# An antibody Fv against an LpdD-like chaperone-like protein

The target was an LpdD-like chaperone-like domain-containing protein from Methanosarcinaceae, possibly a single domain of it. The binding site combined its N-terminal strand with its C-terminal helix and tail.

Target sequence: MIQITRKVGRAELILDAKKLGNDYLLTLMGGKEHAGAVAVGVFDEKSQRASSSVISLPGHREEQIALQGARHVSKATRQTTVFIVGIHLDDITPEEIRDTISVSDEMVKSFITFYERSNNTVGEKK

Starting antibody: VH: EVQLVESGGGVVQPGRSLRLSCAASGFTFSRRWMHWVRQAPGRGLEWVAVINNNGGKTHYVDSVKGRFTISRDNSKNTLYLQMNSLRAEDTAVYFCASLSTGIEEDRDYWGQGTLVTVSS VL: DIQMTQSPSSLSASVGDRVTITCRASQSVSQLLNWYQQKPGKAPNLLIFAANRLQSGVPSRFSGSGSGTEFTLTISSLQPEDFAAYYCLQFLEDPFTFGQGTRLEIK

Here is the predicted structure of the unmutated complex.
């Protein structure tokens, strides 16, 4: 159970990550919390590729964040990822939208770096 | 059976360079992220740098950025720290380590450290 | 960078005492905190990982608690061999940061 926090102008974004067995549930929330988009990332062992699908509410920019994040996490973990994104700021500006997307991407990369680091194996003989 | 053995420490003047080495054995070196941690005499621990398993990612504490370079040679099971433009505040025992950084149990590996003294 | 502040900086206690050391983070580190023991002239030893999990081979008198920004290491009945320095380490994000340390002295 991992929490990463970032400030983006007037908003605080919070990324939570927890295991669902071998799979992952991530949530990224900011401003007025809600379920704006839900994505599922999957990894195909045969093709060695990750893909994602998203379900979003109308007019929500979280779709891109959820879709890309779920795919990136599944590529790195080789597991299924459920990624829920809900970011709402009243009267959000185009600049705030771009900054939010950029910071969201950085937060997902930070989680992936943590995942990669945490999966060191000792590789030792008993 | 796991060993991390540092070498290359010594006394140097400010502005000079040193290269530290860390020989690893008893574990699969190429699968682990490796760290340097230092401790000034009578002081606490300070994390210095990290390198990932294939050398493609590195990070440094701000005080050494641009002066220190962490590297590794997986074919020789060896970790390196190139220290340029040394300053008095770099005086410390330097530990080679592979830190446990997960929520599941993993082993920490630490060397015994090598002393670097930077003085006029 | 995430700042880690330990208290107390030093502590004197008697064998058999209950000892508590606290570590505070400048922002949430979730449960991503380790506790280390370091004896003079030696490398640190991992005692507690992920805030509250006891490393194999560490005596059960050691325990950890907390999450987010406040963490506690407890020694339930102090033994003579527990004379050492103690450090917390956050490993959520680079750069990793240690607390400044706590020196535990036996009366």
């Amino acid at each position: 159970m991992i929490q990463i926090t970032r400030k983006v102008g007037r908003a605080e974004l919070i990324l939570d990550a927890k295991k669902l067995g071998n799979d992952y549930l991530l949530t990224l929330m900011g401003g007025k919390e809600h379920a704006g988009a839900v994505a599922v990332g999957v990894f195909d062992e045969k093709s060695q590729r990750a893909s994602s699908s998203v379900i979003s509410l109308p007019g929500h920019r979280e779709e891109q964040i959820a879709l890309q994040g779920a795919r990136h996490v599944s590529k790195a973990t080789r597991q299924t990822t459920v990624f829920i994104v809900g970011i709402h700021l009243d009267d959000i500006t185009p600049e705030e939208i771009r900054d939010t997307i950029s910071v969201s991407d950085e937060m997902v990369k930070s989680f992936i770096t943590f995942y990669e680091r945490s999966n060191n194996t000792v590789g030792e003989k008993k | 059976e796991v060993q991390l053995v540092e070498s290359g420490g010594g006394v140097v003047q400010p502005g000079r360079s040193l290269r530290l080495s860390c020989a690893a054995s008893g574990f699969t070196f190429s699968r682990r992220w490796m760290h340097w941690v230092r401790q000034a005499p009578g002081r606490g621990l300070e994390w210095v740098a990290v390198i990932n398993n294939n050398g493609g990612k590195t990070h440094y504490v701000d005080s050494v950025k641009g002066r220190f370079t962490i590297s590794r040679d997986n074919s020789k099971n060896t970790l390196y720290l190139q220290m340029n433009s040394l300053r008095a505040e770099d005086t410390a025992v330097y530990f080679c380590a592979s830190l446990s950084t997960g929520i599941e149990e993993d082993r920490d590996y630490w060397g015994q450290g090598t002393l670097v003294t930077v003085s006029s | 960078d995430i700042q880690m502040t330990q208290s107390p900086s030093s502590l004197s206690a008697s064998v058999g005492d209950r000892v508590t050391i606290t570590c505070r983070a400048s922002q949430s580190v979730s449960q991503l905190l380790n506790w280390y023991q370091q004896k003079p002239g030696k490398a640190p030893n991992l005692l507690i990982f992920a805030a509250n999990r006891l490393q194999s081979g560490v005596p059960s008198r050691f325990s950890g608690s907390g999450s987010g920004t406040e963490f506690t290491l407890t020694i339930s009945s102090l033994q003579p061999e527990d004379f050492a320095a103690y450090y917390c380490l956050q490993f959520l994000e680079d750069p990793f940061t240690f607390g400044q340390g706590t020196r535990l002295e036996i009366k």

Numbering runs sequentially along each chain. All structures and binding outcomes were computed, and none was measured.

Initially, heavy-chain W33 and K57 engaged the target's helix, light-chain S30 met its strand, and light-chain L32 spanned both. Each design was compared with the template, the best sequence up to that point.

## Heavy-chain L99E and light-chain L32F

Heavy-chain L99, in CDR-H3, grazed target N120, while light-chain L32, in CDR-L1, lay against target I2 and F114. The L99E/L32F design came out far behind in the prediction and was discarded. It could not be placed reliably on the target. The new charge or the bulkier ring may have been responsible.

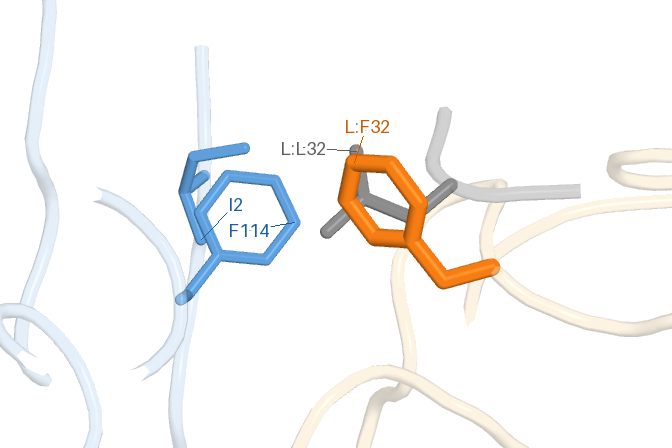
Light-chain L32F near target I2 and F114, with the old side chain gray, the new one orange and target residues blue. Throughout, dashed lines are the polar contacts of just the one model drawn; the text goes by what most predictions agree on, which may be fewer bonds.

## Heavy-chain E104K

E104K reversed the charge of a CDR-H3 residue that had no lasting contact with the target. The modelled interaction got stronger, and this became the template. The lysine found no regular partner either, while heavy-chain R32 lost target N120 and light-chain F91 lost target F114. The contacts did not explain the gain, though making an acidic loop less negative may have helped.

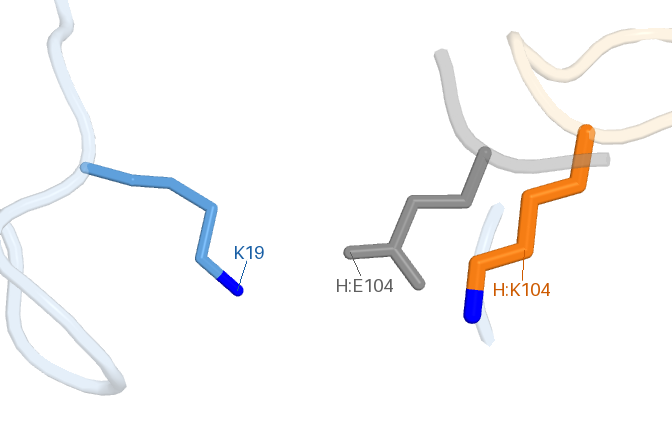
Heavy-chain E104K, shown with target K19.

## Light-chain S28N

In CDR-L1, S28 only brushed target Q3. S28N scored about level with the template and was not kept. The asparagine hydrogen-bonded to Q3, but an exposed bond of this kind may do little more than replace one with water.

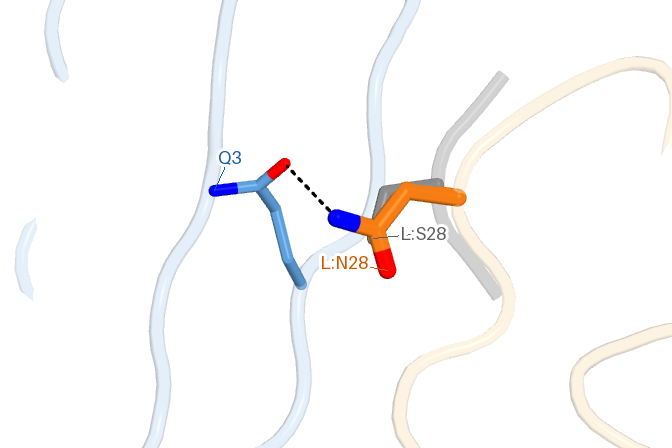
Light-chain S28N beside target Q3.

## Light-chain D94E

D94, in CDR-L3, had begun with a salt bridge to target R117, but in the template it only skimmed R117 and T113. D94E was predicted to improve binding and was carried forward. The glutamate formed a salt bridge with R117, and the pose shifted. Its extra methylene probably brought the same charge within better reach of the arginine.

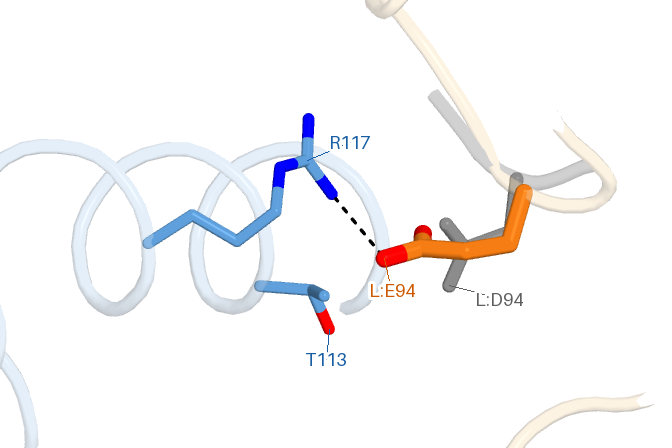
Light-chain D94E with target T113 and R117.

## Heavy-chain E105D

E105D shortened a CDR-H3 side chain that made no consistent target contact. The prediction was essentially unchanged, so the template stood. The aspartate grazed target N120, heavy-chain K57 gained a hydrogen bond to target T113, and heavy-chain T101 settled against target R117. These additions brought no evident benefit.

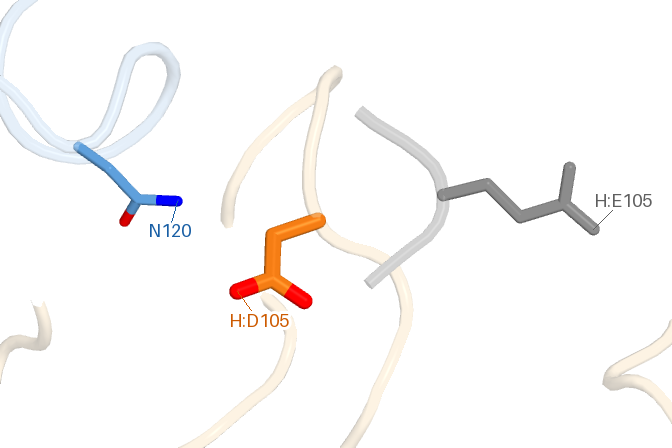
Heavy-chain E105D near target N120, with the old binder laid onto the new pose.

## Light-chain F91G

F91, in CDR-L3, hydrogen-bonded to target R117 through its backbone. F91G came out ahead in the prediction and became the template. Glycine kept that bond, and heavy-chain T101 gained its own hydrogen bond to R117. Removing the ring may have let the neighbouring loops close around the arginine.

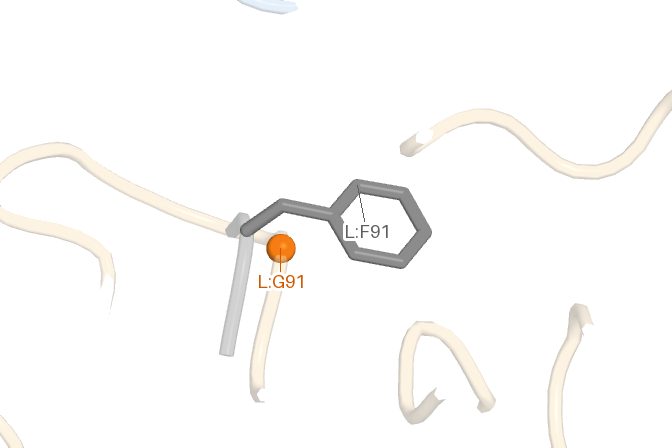
Light-chain F91G, with no target residue close enough to be drawn.

## Heavy-chain W33F and light-chain S30I

Heavy-chain W33, in CDR-H1, rested across target T113, E116 and R117. Light-chain S30, in CDR-L1, touched target I2 and hydrogen-bonded to the backbone of Q3. W33F/S30I was predicted to impair binding severely and was dropped. No dependable pose emerged. Phenylalanine offers less surface than tryptophan and isoleucine lacks serine's hydroxyl, so either mutation could have loosened an anchor.

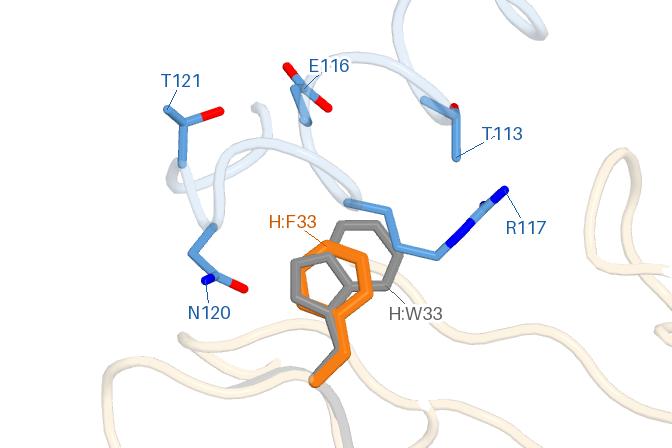
Heavy-chain W33F, laid onto the earlier design's pose, with target T113, E116, R117, N120 and T121.

## Light-chain G91Y

G91Y put an aromatic ring on the CDR-L3 glycine whose backbone bonded to target R117. The design scored below the template, and glycine stayed. The backbone bond survived, but hydrogen bonds from heavy-chain T101 to R117 and from light-chain E93 to target S110 disappeared. Both phenylalanine and tyrosine had now trailed glycine, suggesting that bulk here disturbed neighbouring contacts.

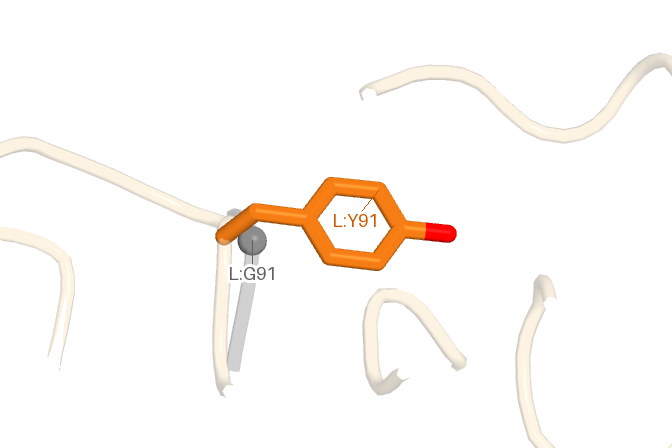
Light-chain G91Y, with no target residue near enough to appear.

## Light-chain F96L

The ring of F96, in CDR-L3, lay against target R117. With F96L the modelled interaction got stronger, and the mutation was kept. Leucine only just reached R117, but heavy-chain R32 regained target N120, and heavy-chain W33 formed a backbone hydrogen bond to it. The smaller side chain may have let the heavy chain sit closer to the helix.

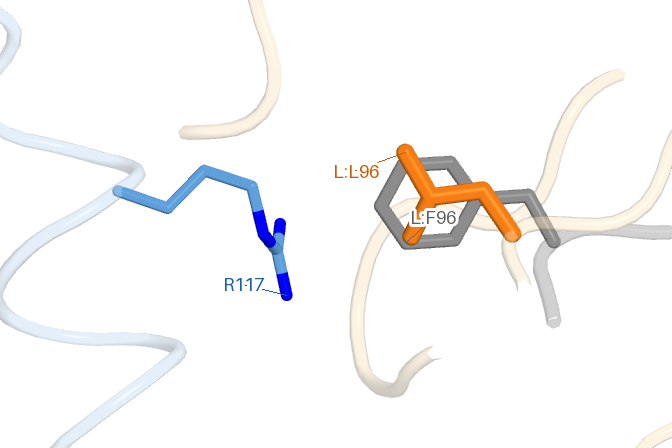
Light-chain F96L beside target R117.

## Light-chain Q31M

Q31, in CDR-L1, made glancing contact with target M1 and I2. Q31M made no real difference to the prediction and was not adopted. Methionine touched the same residues just as lightly, probably too lightly for its hydrophobicity to count.

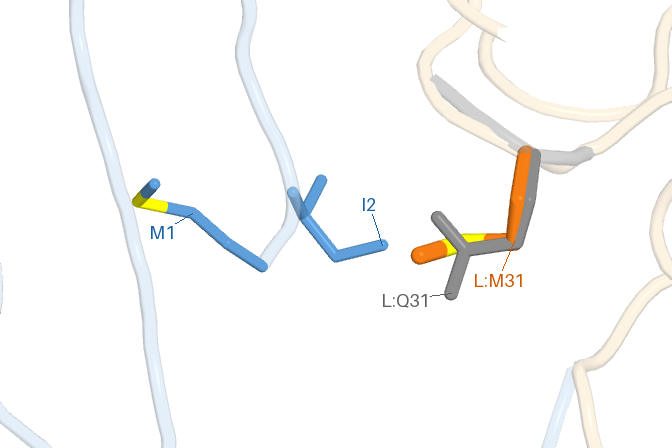
Light-chain Q31M near target M1 and I2.

## Heavy-chain G102L

G102, in CDR-H3, brushed target S118. G102L fell behind the template in the prediction and was set aside. Leucine found no stable contact, heavy-chain R32 and W33 lost their interactions with target N120, and heavy-chain T101 lost its hydrogen bond to target R117. The loop may have needed glycine's small size or backbone freedom to fit against the helix.

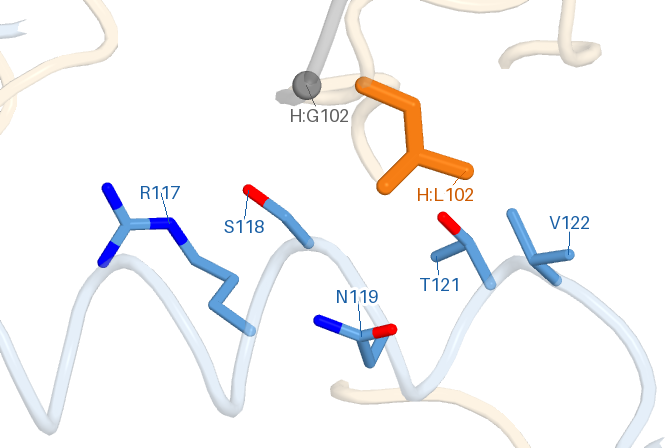
Heavy-chain G102L with target R117, S118, N119, T121 and V122.

## Heavy-chain E105H and light-chain L32A

Heavy-chain E105 still had no regular partner, while light-chain L32 leaned on target I2 and F114. E105H/L32A scored above the template and replaced it. The histidine stayed clear of the target, and the alanine retained only F114. Light-chain S30 picked up packing with I2, heavy-chain R32 met target T121, and heavy-chain K104 hydrogen-bonded to target N119. Less bulk in CDR-L1 or less negative charge in CDR-H3 may have improved the fit, but neither mutation was tested alone.

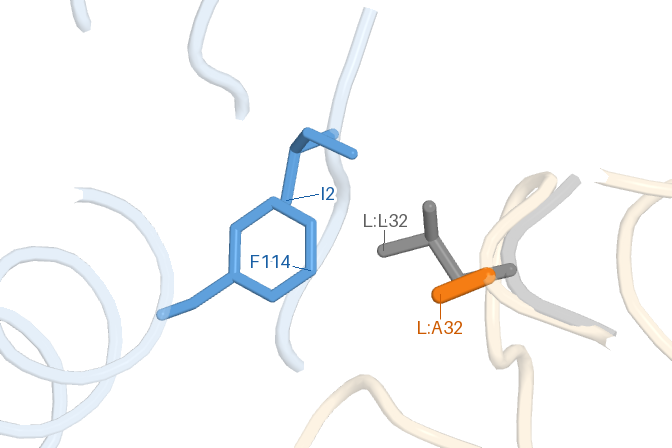
Light-chain L32A with target I2 and F114.

## Light-chain S30D

S30 sat against target I2, hydrogen-bonded to the backbone of Q3. S30D was predicted to impair binding greatly, so serine remained. The design had no reliable pose. Aspartate normally cannot donate a side-chain hydrogen bond, and its charge was probably ill suited to a place beside the nonpolar I2.

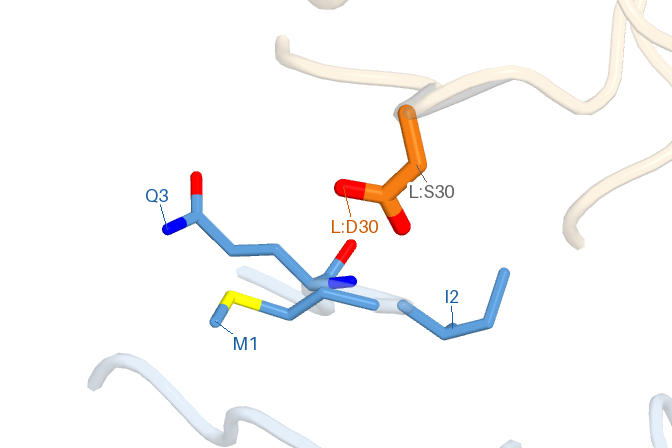
Light-chain S30D, laid onto the earlier design's pose, near target M1, I2 and Q3.

## Heavy-chain S98G and light-chain S30E

Heavy-chain S98, in CDR-H3, had no persistent target contact, whereas light-chain S30 held target I2 and Q3. The modelled interaction got much weaker with S98G/S30E, and the template was retained. The glycine made no contact, and the glutamate lay along target M1, I2 and Q3 without the hydrogen bond. Heavy-chain N53 and D106 gained target V122 and N120, respectively, while heavy-chain R31 and R32 lost target E124 and T121. Every design that replaced light-chain S30 had fared far worse, which pointed to its small hydroxyl side chain, although S98G may have contributed.

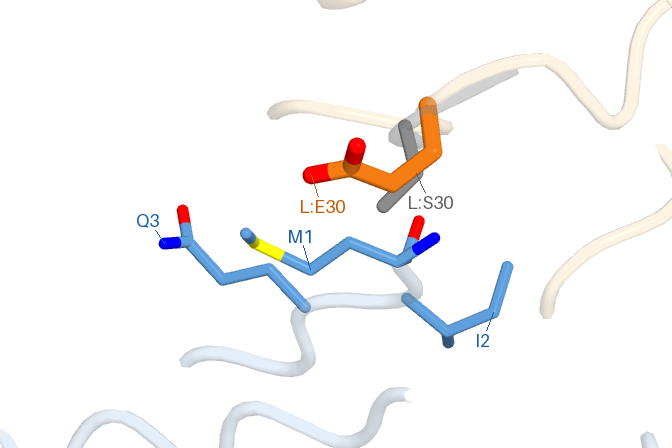
Light-chain S30E with target M1, I2 and Q3.

## Heavy-chain S98Q/T101E

Within CDR-H3, S98 lay away from the target, while T101 both touched and hydrogen-bonded to target R117. S98Q/T101E came out behind in the prediction and was not kept. The glutamine found no partner, and the glutamate stayed against R117 and formed a salt bridge. Since light-chain E94 already paired with that arginine, another acid may have added little, or the glutamine may have strained the loop.

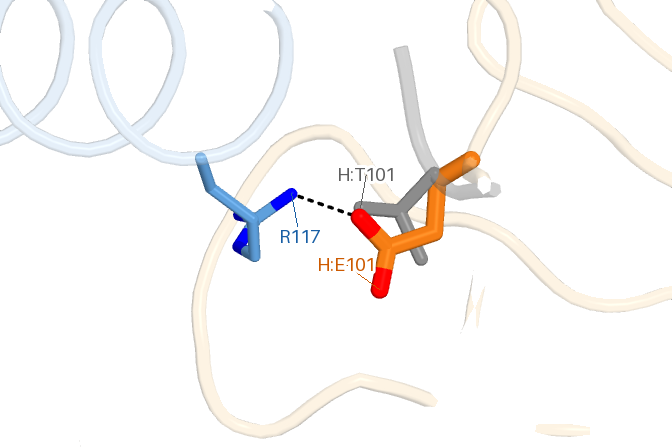
Heavy-chain T101E beside target R117.

## The final design

The best design overall carried heavy-chain E104K/E105H and light-chain L32A/F91G/D94E/F96L. It scored far above the starting antibody, and its interface was predicted with confidence.

Final antibody: VH: EVQLVESGGGVVQPGRSLRLSCAASGFTFSRRWMHWVRQAPGRGLEWVAVINNNGGKTHYVDSVKGRFTISRDNSKNTLYLQMNSLRAEDTAVYFCASLSTGIKHDRDYWGQGTLVTVSS VL: DIQMTQSPSSLSASVGDRVTITCRASQSVSQALNWYQQKPGKAPNLLIFAANRLQSGVPSRFSGSGSGTEFTLTISSLQPEDFAAYYCLQGLEEPLTFGQGTRLEIK

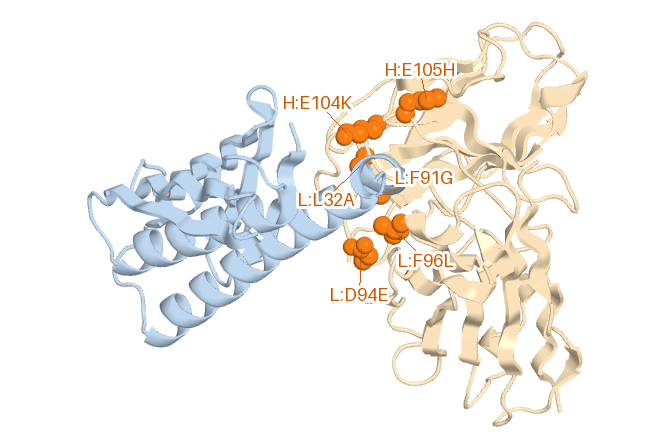
The final complex, with the target pale blue, the binder pale orange and the side chains that differ from the start as orange spheres.

## What the target asked of a binder

The predictions favored an interface centred on target R117. It received a salt bridge from a long acidic side chain, light-chain E94, and hydrogen bonds from heavy-chain T101 and the backbones of light-chain G91 and L92. Alongside, the broad ring of heavy-chain W33 covered target T113, E116, R117 and N120, and heavy-chain K57 paired with E116. Heavy-chain R31, R32, K104 and D106 met the helix's far end.

At the strand, the predictions favored a small hydrogen-bond donor, light-chain S30, facing the backbone of target Q3. Light-chain E93 paired with target R6, while nonpolar light-chain L92 covered target I2 and F114, the latter shared with light-chain A32.

The models also preferred glycine at light-chain 91 and heavy-chain 102, leucine over phenylalanine at light-chain 96, and lysine over glutamate at heavy-chain 104. They argued against acids at light-chain 30, aromatic rings at light-chain 91 and bulk at heavy-chain 102. An added hydrogen bond or salt bridge did not guarantee a predicted gain, and several gains came from smaller side chains that seemed to let their neighbours fit.